# Mutations in a minibinder against an alkyl sulfatase dimerisation domain-containing protein

The target was a bacterial alkyl sulfatase dimerisation domain-containing protein.

Target sequence: MATELANLSGGAENLMIRALELIESGDIRMACHLADFAGWAAPEDPQIHANRATIYERRRKSELSLMSKGIFKGAARESQAIADKK

Starting binder sequence: QSLASAFKELFSAFLEFIDSYLEVQRTGSPDARRRFEASQERFERALERFEEAAEEAAESGDDDEDRKERRRLKRMARRMRDLFEYVLGRN

Modelled complex:
Amino acid sequence: MATELANLSGGAENLMIRALELIESGDIRMACHLADFAGWAAPEDPQIHANRATIYERRRKSELSLMSKGIFKGAARESQAIADKK
Amino acid sequence: QSLASAFKELFSAFLEFIDSYLEVQRTGSPDARRRFEASQERFERALERFEEAAEEAAESGDDDEDRKERRRLKRMARRMRDLFEYVLGRN
Repeated sequence: MATELANLSGGAENLMIRALELIESGDIRMACHLADFAGWAAPEDPQIHANRATIYERRRKSELSLMSKGIFKGAARESQAIADKK
Repeated sequence: QSLASAFKELFSAFLEFIDSYLEVQRTGSPDARRRFEASQERFERALERFEEAAEEAAESGDDDEDRKERRRLKRMARRMRDLFEYVLGRN
């Protein structure tokens, strides 16, 4: 079980690569969805969570930030805390 | 089919669904749309097989570590399904 599931870390990195590409192209909403899955697939990976924090800070500052800034700031803080522990 | 194997297939199907969706957004080609449609069916079948495997694992008697991991995998599968339905406009 655990050994076979270790391969999810490779999937997490692929999802994060796609999320970062979506940030570059401006599709911030989908980028957040993919970053959530990457964070779930690698729940203690500092680099994955540092990237998720960055993505959610970008989401907070986008046009949608006027309506939901608190939610996105919370998501970024959650991942930054995970990234800082490692 | 083991739970771990079924989940690996589910996650692989999920990655293909995401990749094919992004290709439709980028190109819009008929080939991309066919790939995306096939990925939807593959994900649904893989999810059914995962849910069956999870049920069998629960009935076979797990120790505490297996039960915790089964619950973690089920949570992730539920989140995959939720995003799947969101992308398809079902939510």

All structures and changes in binding described here were predicted computationally rather than measured.

## Trial 1: L22K and Y86K

With L22K and Y86K, predicted binding ended up far worse than that of the parent, here the starting design. In helix 1, binder L22 had rested against target R18 and L22, while Y86 in helix 3 had hydrogen-bonded to target R29. The variant could not be placed reliably. Both lysines put positive charge near target arginines, a plausible cause, and both were discarded.

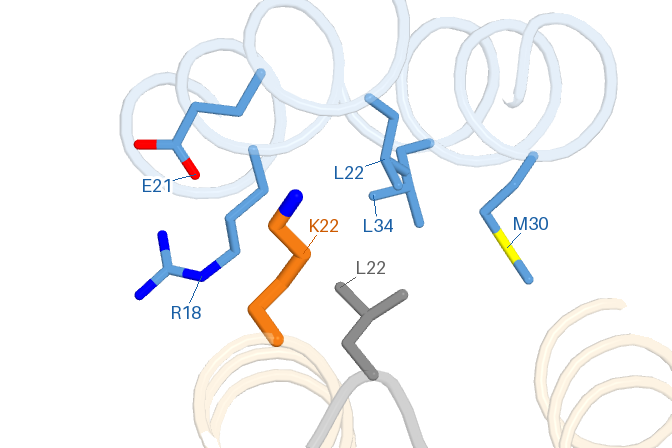
Binder L22K is shown with target R18, E21, L22, M30 and L34, with the old side chain gray, the new one orange and the target's residues blue. These views use one predicted model apiece and draw its polar contacts as dashes; a bond that most other predictions lack is treated as absent in the text.

## Trial 2: D19W, Y21I, R72V and R75Y

The combination of D19W, Y21I, R72V and R75Y greatly worsened modelled binding and was rejected. It removed binder D19's salt bridge with target R18 and binder R72's hydrogen bond to the backbone of target W40. Binder Y21 and R75 had only grazed target M30 and W40, respectively. The lost polar contacts may have mattered, but no dependable complex emerged to test this.

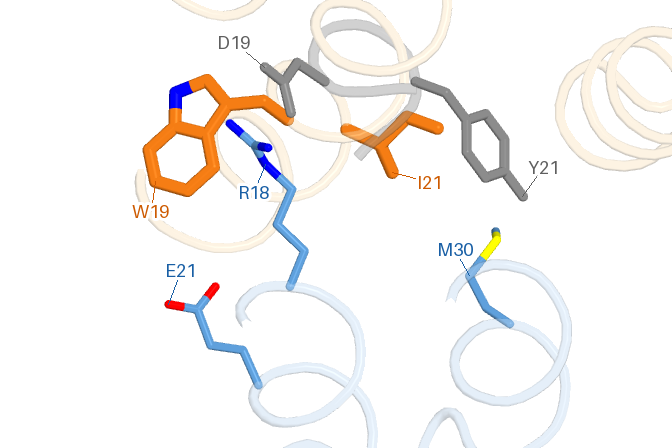
Binder D19W and Y21I are shown with target R18, E21 and M30.

## Trial 3: S2Y, F7M, L15F and L22E

Together, S2Y, F7M, L15F and L22E appeared to compromise predicted binding severely. Binder S2 had been peripheral, but F7, L15 and L22 had met target L8, L15 and L22, respectively. Reshaping two of these nonpolar contacts and charging the third probably spoiled the fit, although the variant's position was uncertain. The parent was retained.

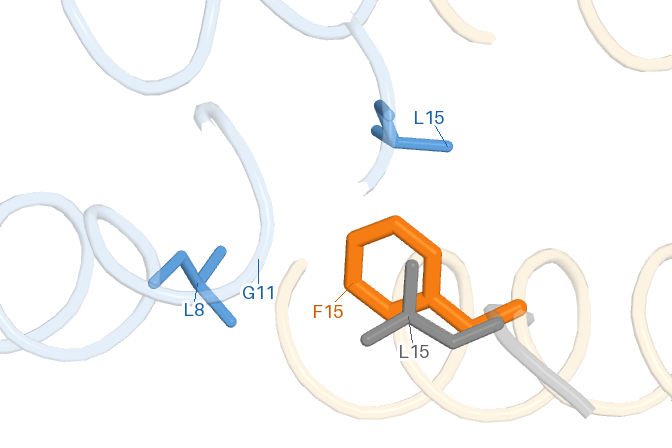
Binder L15F is shown with target L8, G11 and L15.

## Trial 4: L22V and K68R

Predicted binding with L22V and K68R was about equal to the parent's, and neither was kept. Binder V22 still met target R18 but lost target L22, while binder I18 gained contact with target L15. Binder position 68 made no lasting contact as either residue. A smaller nonpolar side chain thus seemed tolerable at position 22.

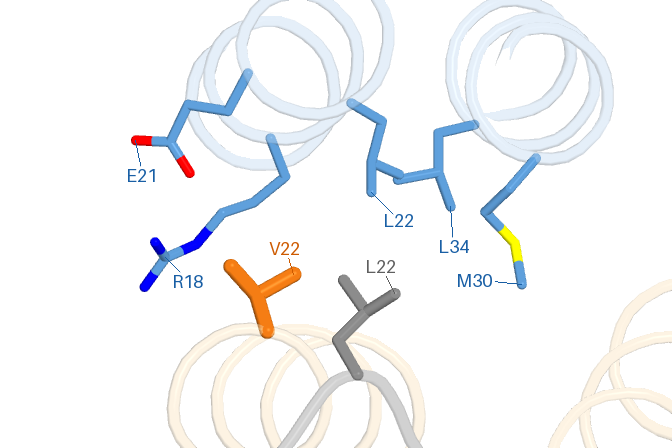
Binder L22V is shown with target R18, E21, L22, M30 and L34.

## Trial 5: L3I, E69K and L83G

Adding L3I, E69K and L83G was expected to weaken binding, and the parent stayed. Binder L3 had brushed target M1, E69 had lain against target M1 and L5, and L83 against target H33. The variant had no trustworthy placement. Glycine removes the side chain and tends to destabilise helices, making L83G a reasonable but unproven suspect.

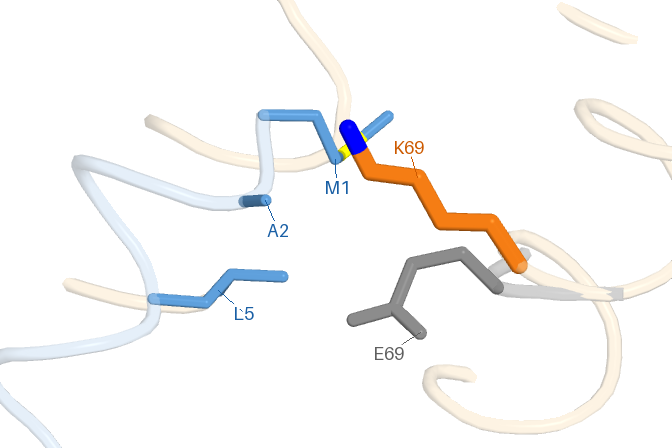
Binder E69K is shown with target M1, A2 and L5, with the variant laid onto the earlier design's pose.

## Trial 6: I18V, L22V, R72F and R75K

With I18V, L22V, R72F and R75K, the modelled interaction benefited, and this variant became the parent. Binder V18 reached target L15 and R18 as well as L34, and V22 kept both of the leucine's partners. Binder F72 exchanged the arginine's contacts with target W40 for target M1, L5 and L8, a nonpolar patch suited to an aromatic ring. Binder K75 made no persistent contact, while F11 and F14 gained some. Closer nonpolar packing may explain the gain, but no single mutation could be credited.

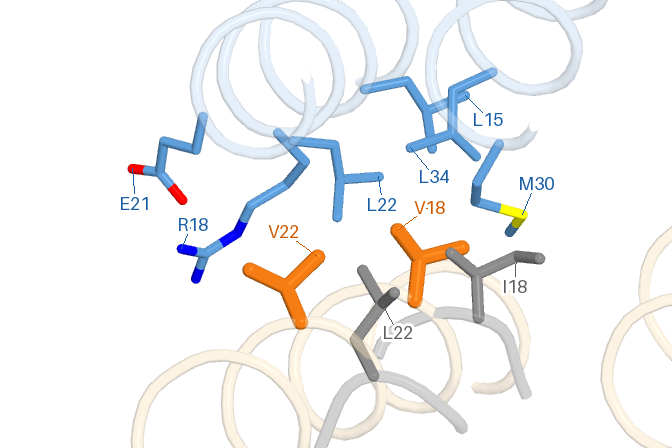
Binder L22V and I18V are shown with target L15, R18, E21, L22, M30 and L34.

## Trial 7: E69Q and L83I

As for E69Q and L83I, the binder ended up with better predicted binding, and both were carried forward. Binder E69 had sat near the like-charged target E4, whereas neutral Q69 hydrogen-bonded to it and kept contact with target M1. Binder I83 added target L34 and F37 to the leucine's contacts with M30 and H33. Relief of repulsion and broader packing could each have contributed.

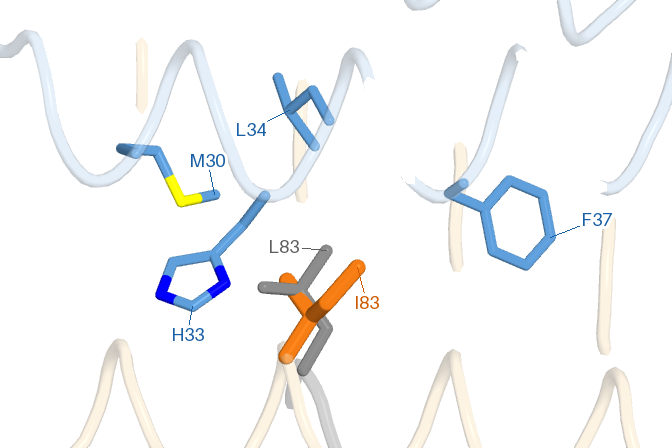
Binder L83I is shown with target M30, H33, L34 and F37.

## Trial 8: L15F, V22I, R26Y and L73F

The set L15F, V22I, R26Y and L73F sharply worsened computed binding, gave no reliable pose and was dropped. Binder L15 had fitted against target G11 and L15, where the backbone exposed by glycine may leave little room for a ring. L15F had also featured in trial 3, again with other mutations. Changes to binder V22 and R26 near target R18, or L73 beside target E4, could also have been responsible.

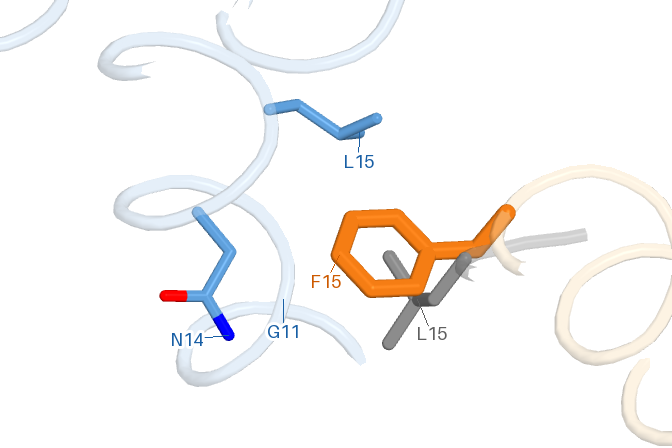
Binder L15F is shown with target G11, N14 and L15.

## Trial 9: K8F, F11Y and R79E

K8F, F11Y and R79E appeared to be very damaging to predicted binding and were not kept. Binder K8 had only skimmed target N7, but F11 had contacted target N7, L8, G11, L15 and F37, and R79 had lain along target F37 and W40. The complex was not confidently modelled. Burying a hydroxyl at position 11, or placing a carboxylate against the target's aromatic rings, may have been costly.

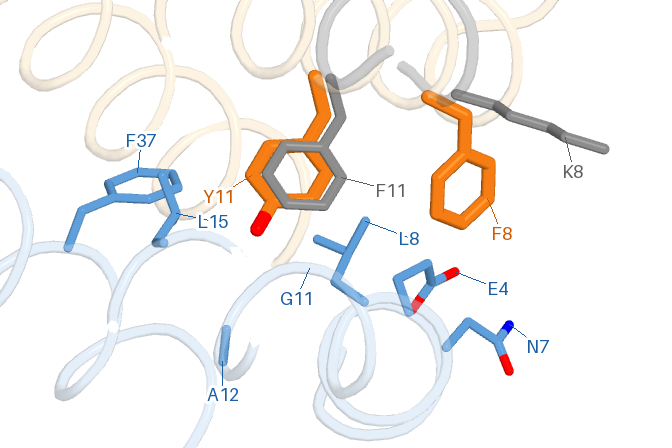
Binder F11Y and K8F are shown with target E4, N7, L8, G11, A12, L15 and F37.

## Trial 10: R26K and L73R

Modelled binding with R26K and L73R was better than the parent's, making this variant the new parent. Binder K26 formed a salt bridge with target E21, although it remained near the like-charged target R18. Binder R73 turned a packing contact with target E4 into another salt bridge. These pairings apparently outweighed the losses, which included binder Q69's hydrogen bond to target E4 and binder F11's contact with target L15.

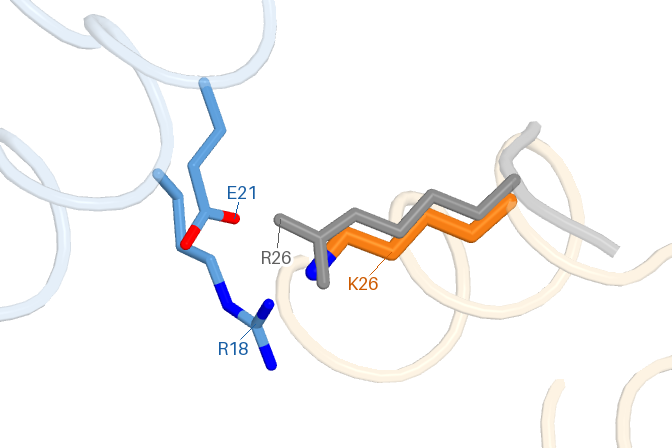
Binder R26K is shown with target R18 and E21.

## Trial 11: F11N, V18Y and V22E

Adding F11N, V18Y and V22E was predicted to make binding much weaker, so the parent stood. Binder F11 had covered target L8, G11 and F37, while V18 and V22 had lain against target L15, R18, L22 and L34. No credible arrangement was found. Polar groups at all three positions, with extra bulk at 18, probably suited this largely hydrophobic surface poorly.

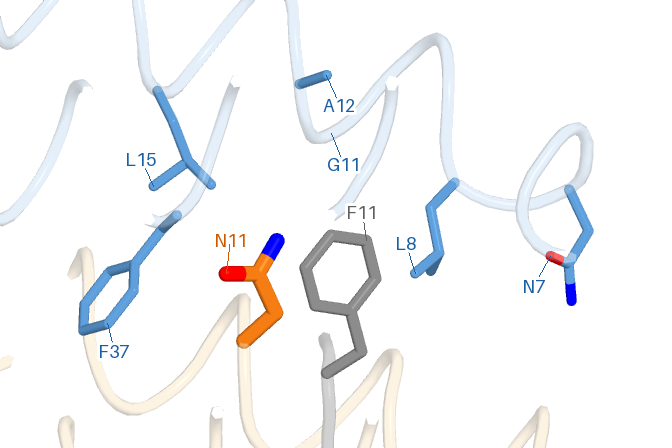
Binder F11N is shown with target N7, L8, G11, A12, L15 and F37.

## Trial 12: D19L, M76N, R79W and I83V

With D19L, M76N, R79W and I83V, the computed interaction suffered badly, and the set was rejected. Binder L19 could not reproduce the aspartate's polar bonds to target N14 and R18. The other mutations altered the binder's cover of target M30, H33, F37, W40 and A41, making position 76 polar, 79 bulkier and 83 smaller. Without a reliable pose, the cause remained open.

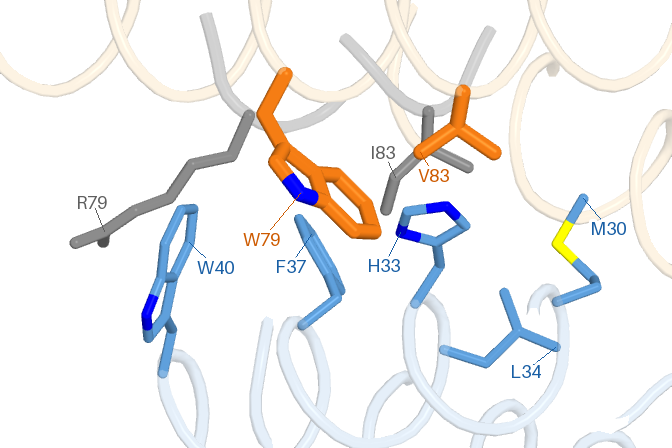
Binder I83V and R79W are shown with target M30, H33, L34, F37 and W40.

## Trial 13: D19N, M76L and R79K

As for D19N, M76L and R79K, predicted binding ended up better, and all three passed into the parent. Binder N19 gave up the salt bridge but hydrogen-bonded to both target N14 and R18. Binder L76 kept target F37 and W40 and exchanged A41 for L8. Binder K79 stayed against the same two rings and added a hydrogen bond to target H33, while K75 came to rest on target W40. A better fit around these aromatic residues was a plausible explanation.

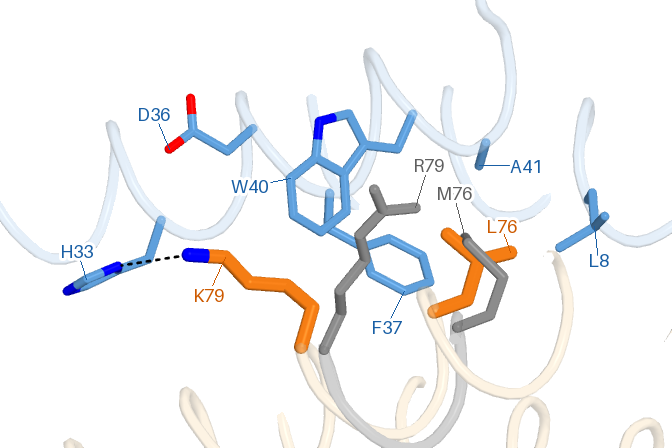
Binder M76L and R79K are shown with target L8, H33, D36, F37, W40 and A41.

## Trial 14: A4V and Y21L

The pair A4V and Y21L greatly worsened modelled binding and was discarded. Binder position 4 lost only a marginal contact with target E4. Binder L21 still met target M30 but lacked the tyrosine's hydrogen bond to target D27. Binder Q25 took up that bond, yet I83 lost target M30 and L34, and K79 lost target H33. The tyrosine may therefore have helped seat this end of the interface, though an effect of A4V was not excluded.

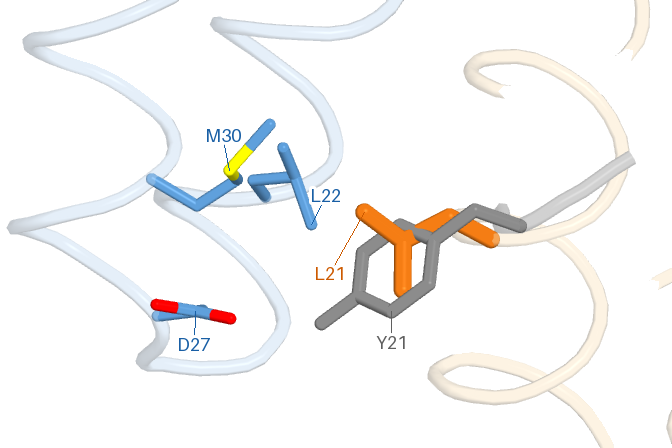
Binder Y21L is shown with target L22, D27 and M30.

## Trial 15: K8Q, E23N, K75R and D82E

K8Q, E23N, K75R and D82E appeared to be neutral for predicted binding and were not adopted. Binder positions 8, 23 and 82 had little or no target contact before or after, and R75 lay on target W40 as the lysine had. Binder K79's hydrogen bond to target H33 disappeared without evident cost, suggesting that it was dispensable.

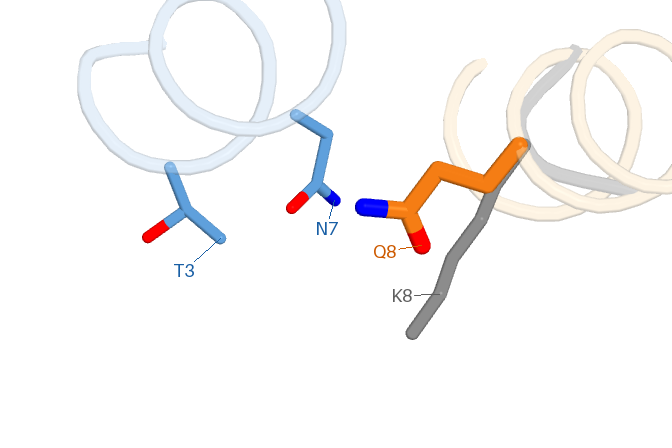
Binder K8Q is shown with target T3 and N7.

## Trial 16: F72H and I83V

Computed binding with F72H and I83V was worse than that of the parent, which was retained. The smaller, more polar binder H72 only grazed target L8, which the phenylalanine had covered. Binder V83, one carbon smaller than isoleucine, kept target M30 but lost H33 and L34. Reduced packing at either site could account for the decline.

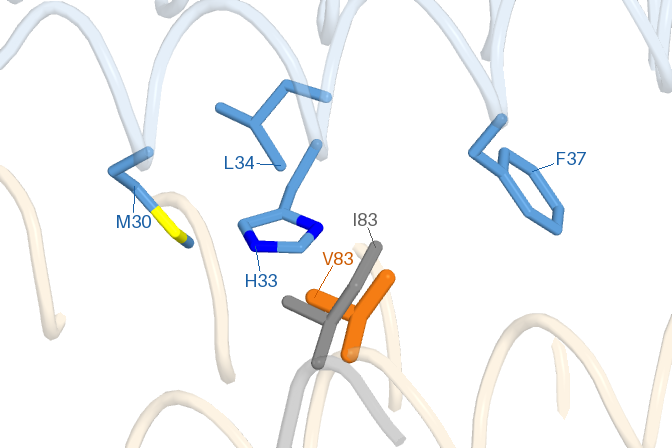
Binder I83V is shown with target M30, H33, L34 and F37.

## Trial 17: F7W, F11L and F72L

Adding F7W, F11L and F72L was expected to make binding far weaker, and none was kept. Binder W7 retained target L8 and hydrogen-bonded to target E4. However, binder L11 lost target G11 and F37, and both new leucines made only glancing contact with target L8. Hydrophobicity alone seemed insufficient, probably because leucine lacked the reach and broad face of phenylalanine.

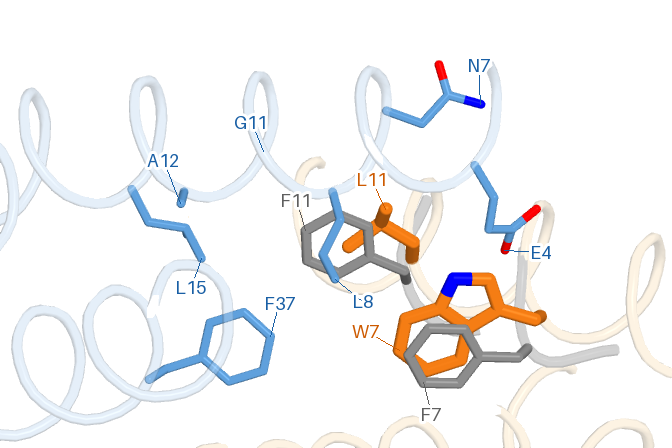
Binder F11L and F7W are shown with target E4, N7, L8, G11, A12, L15 and F37.

## Trial 18: N19D and K75R

With the reversions N19D and K75R, the predicted interaction was essentially unaffected, and the parent stayed. Binder D19 regained its salt bridge with target R18 but lost the hydrogen bond to target N14, and R75 remained on target W40. Binder K26's salt bridge with target E21 also lapsed. The near equivalence suggested that the gain in trial 13 owed more to M76L or R79K than to D19N.

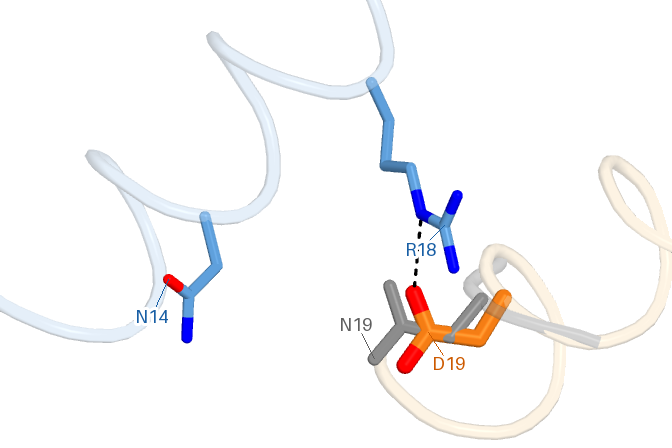
Binder N19D is shown with target N14 and R18.

## The final design

The best design came from trial 13 and carried I18V, D19N, L22V, R26K, E69Q, R72F, L73R, R75K, M76L, R79K and L83I. Its interface was confidently modelled, and its predicted binding was far better than that of the starting design.

Final binder sequence: QSLASAFKELFSAFLEFVNSYVEVQKTGSPDARRRFEASQERFERALERFEEAAEEAAESGDDDEDRKQRRFRKKLARKMRDIFEYVLGRN

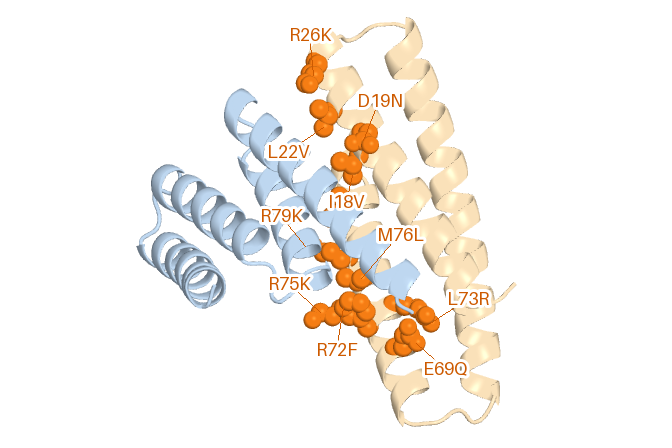
The final complex is shown with the target pale blue, the binder pale orange and the side chains that differ from the start as orange spheres.

## What the predictions favored

The predictions favored a nonpolar core spanning binder helices 1 and 3. Binder F7, F11 and F72 surrounded target L8, with F11 also reaching target G11 and F37. Binder L15, V18 and V22 supplied compact aliphatic side chains along target L15, L34 and L22. Binder L76, M80 and I83 covered the surface from target M30 to W40, with Y86 beside target R29.

Around this core, the favored side chains complemented their polar neighbours: binder Q69 and R73 near target E4, K26 near target E21, and Y21 bonded to target D27. Binder position 19 accepted asparagine or aspartate facing target R18. Long basic side chains at binder positions 75 and 79 lay along target W40.

The predictions disfavored variants that replaced binder F11 or F72 with smaller or more polar residues, shrank I83, enlarged L15, charged position 22, or removed the polar groups at 19 and 21. Because every trial combined mutations, these preferences remain inferences from groups of changes.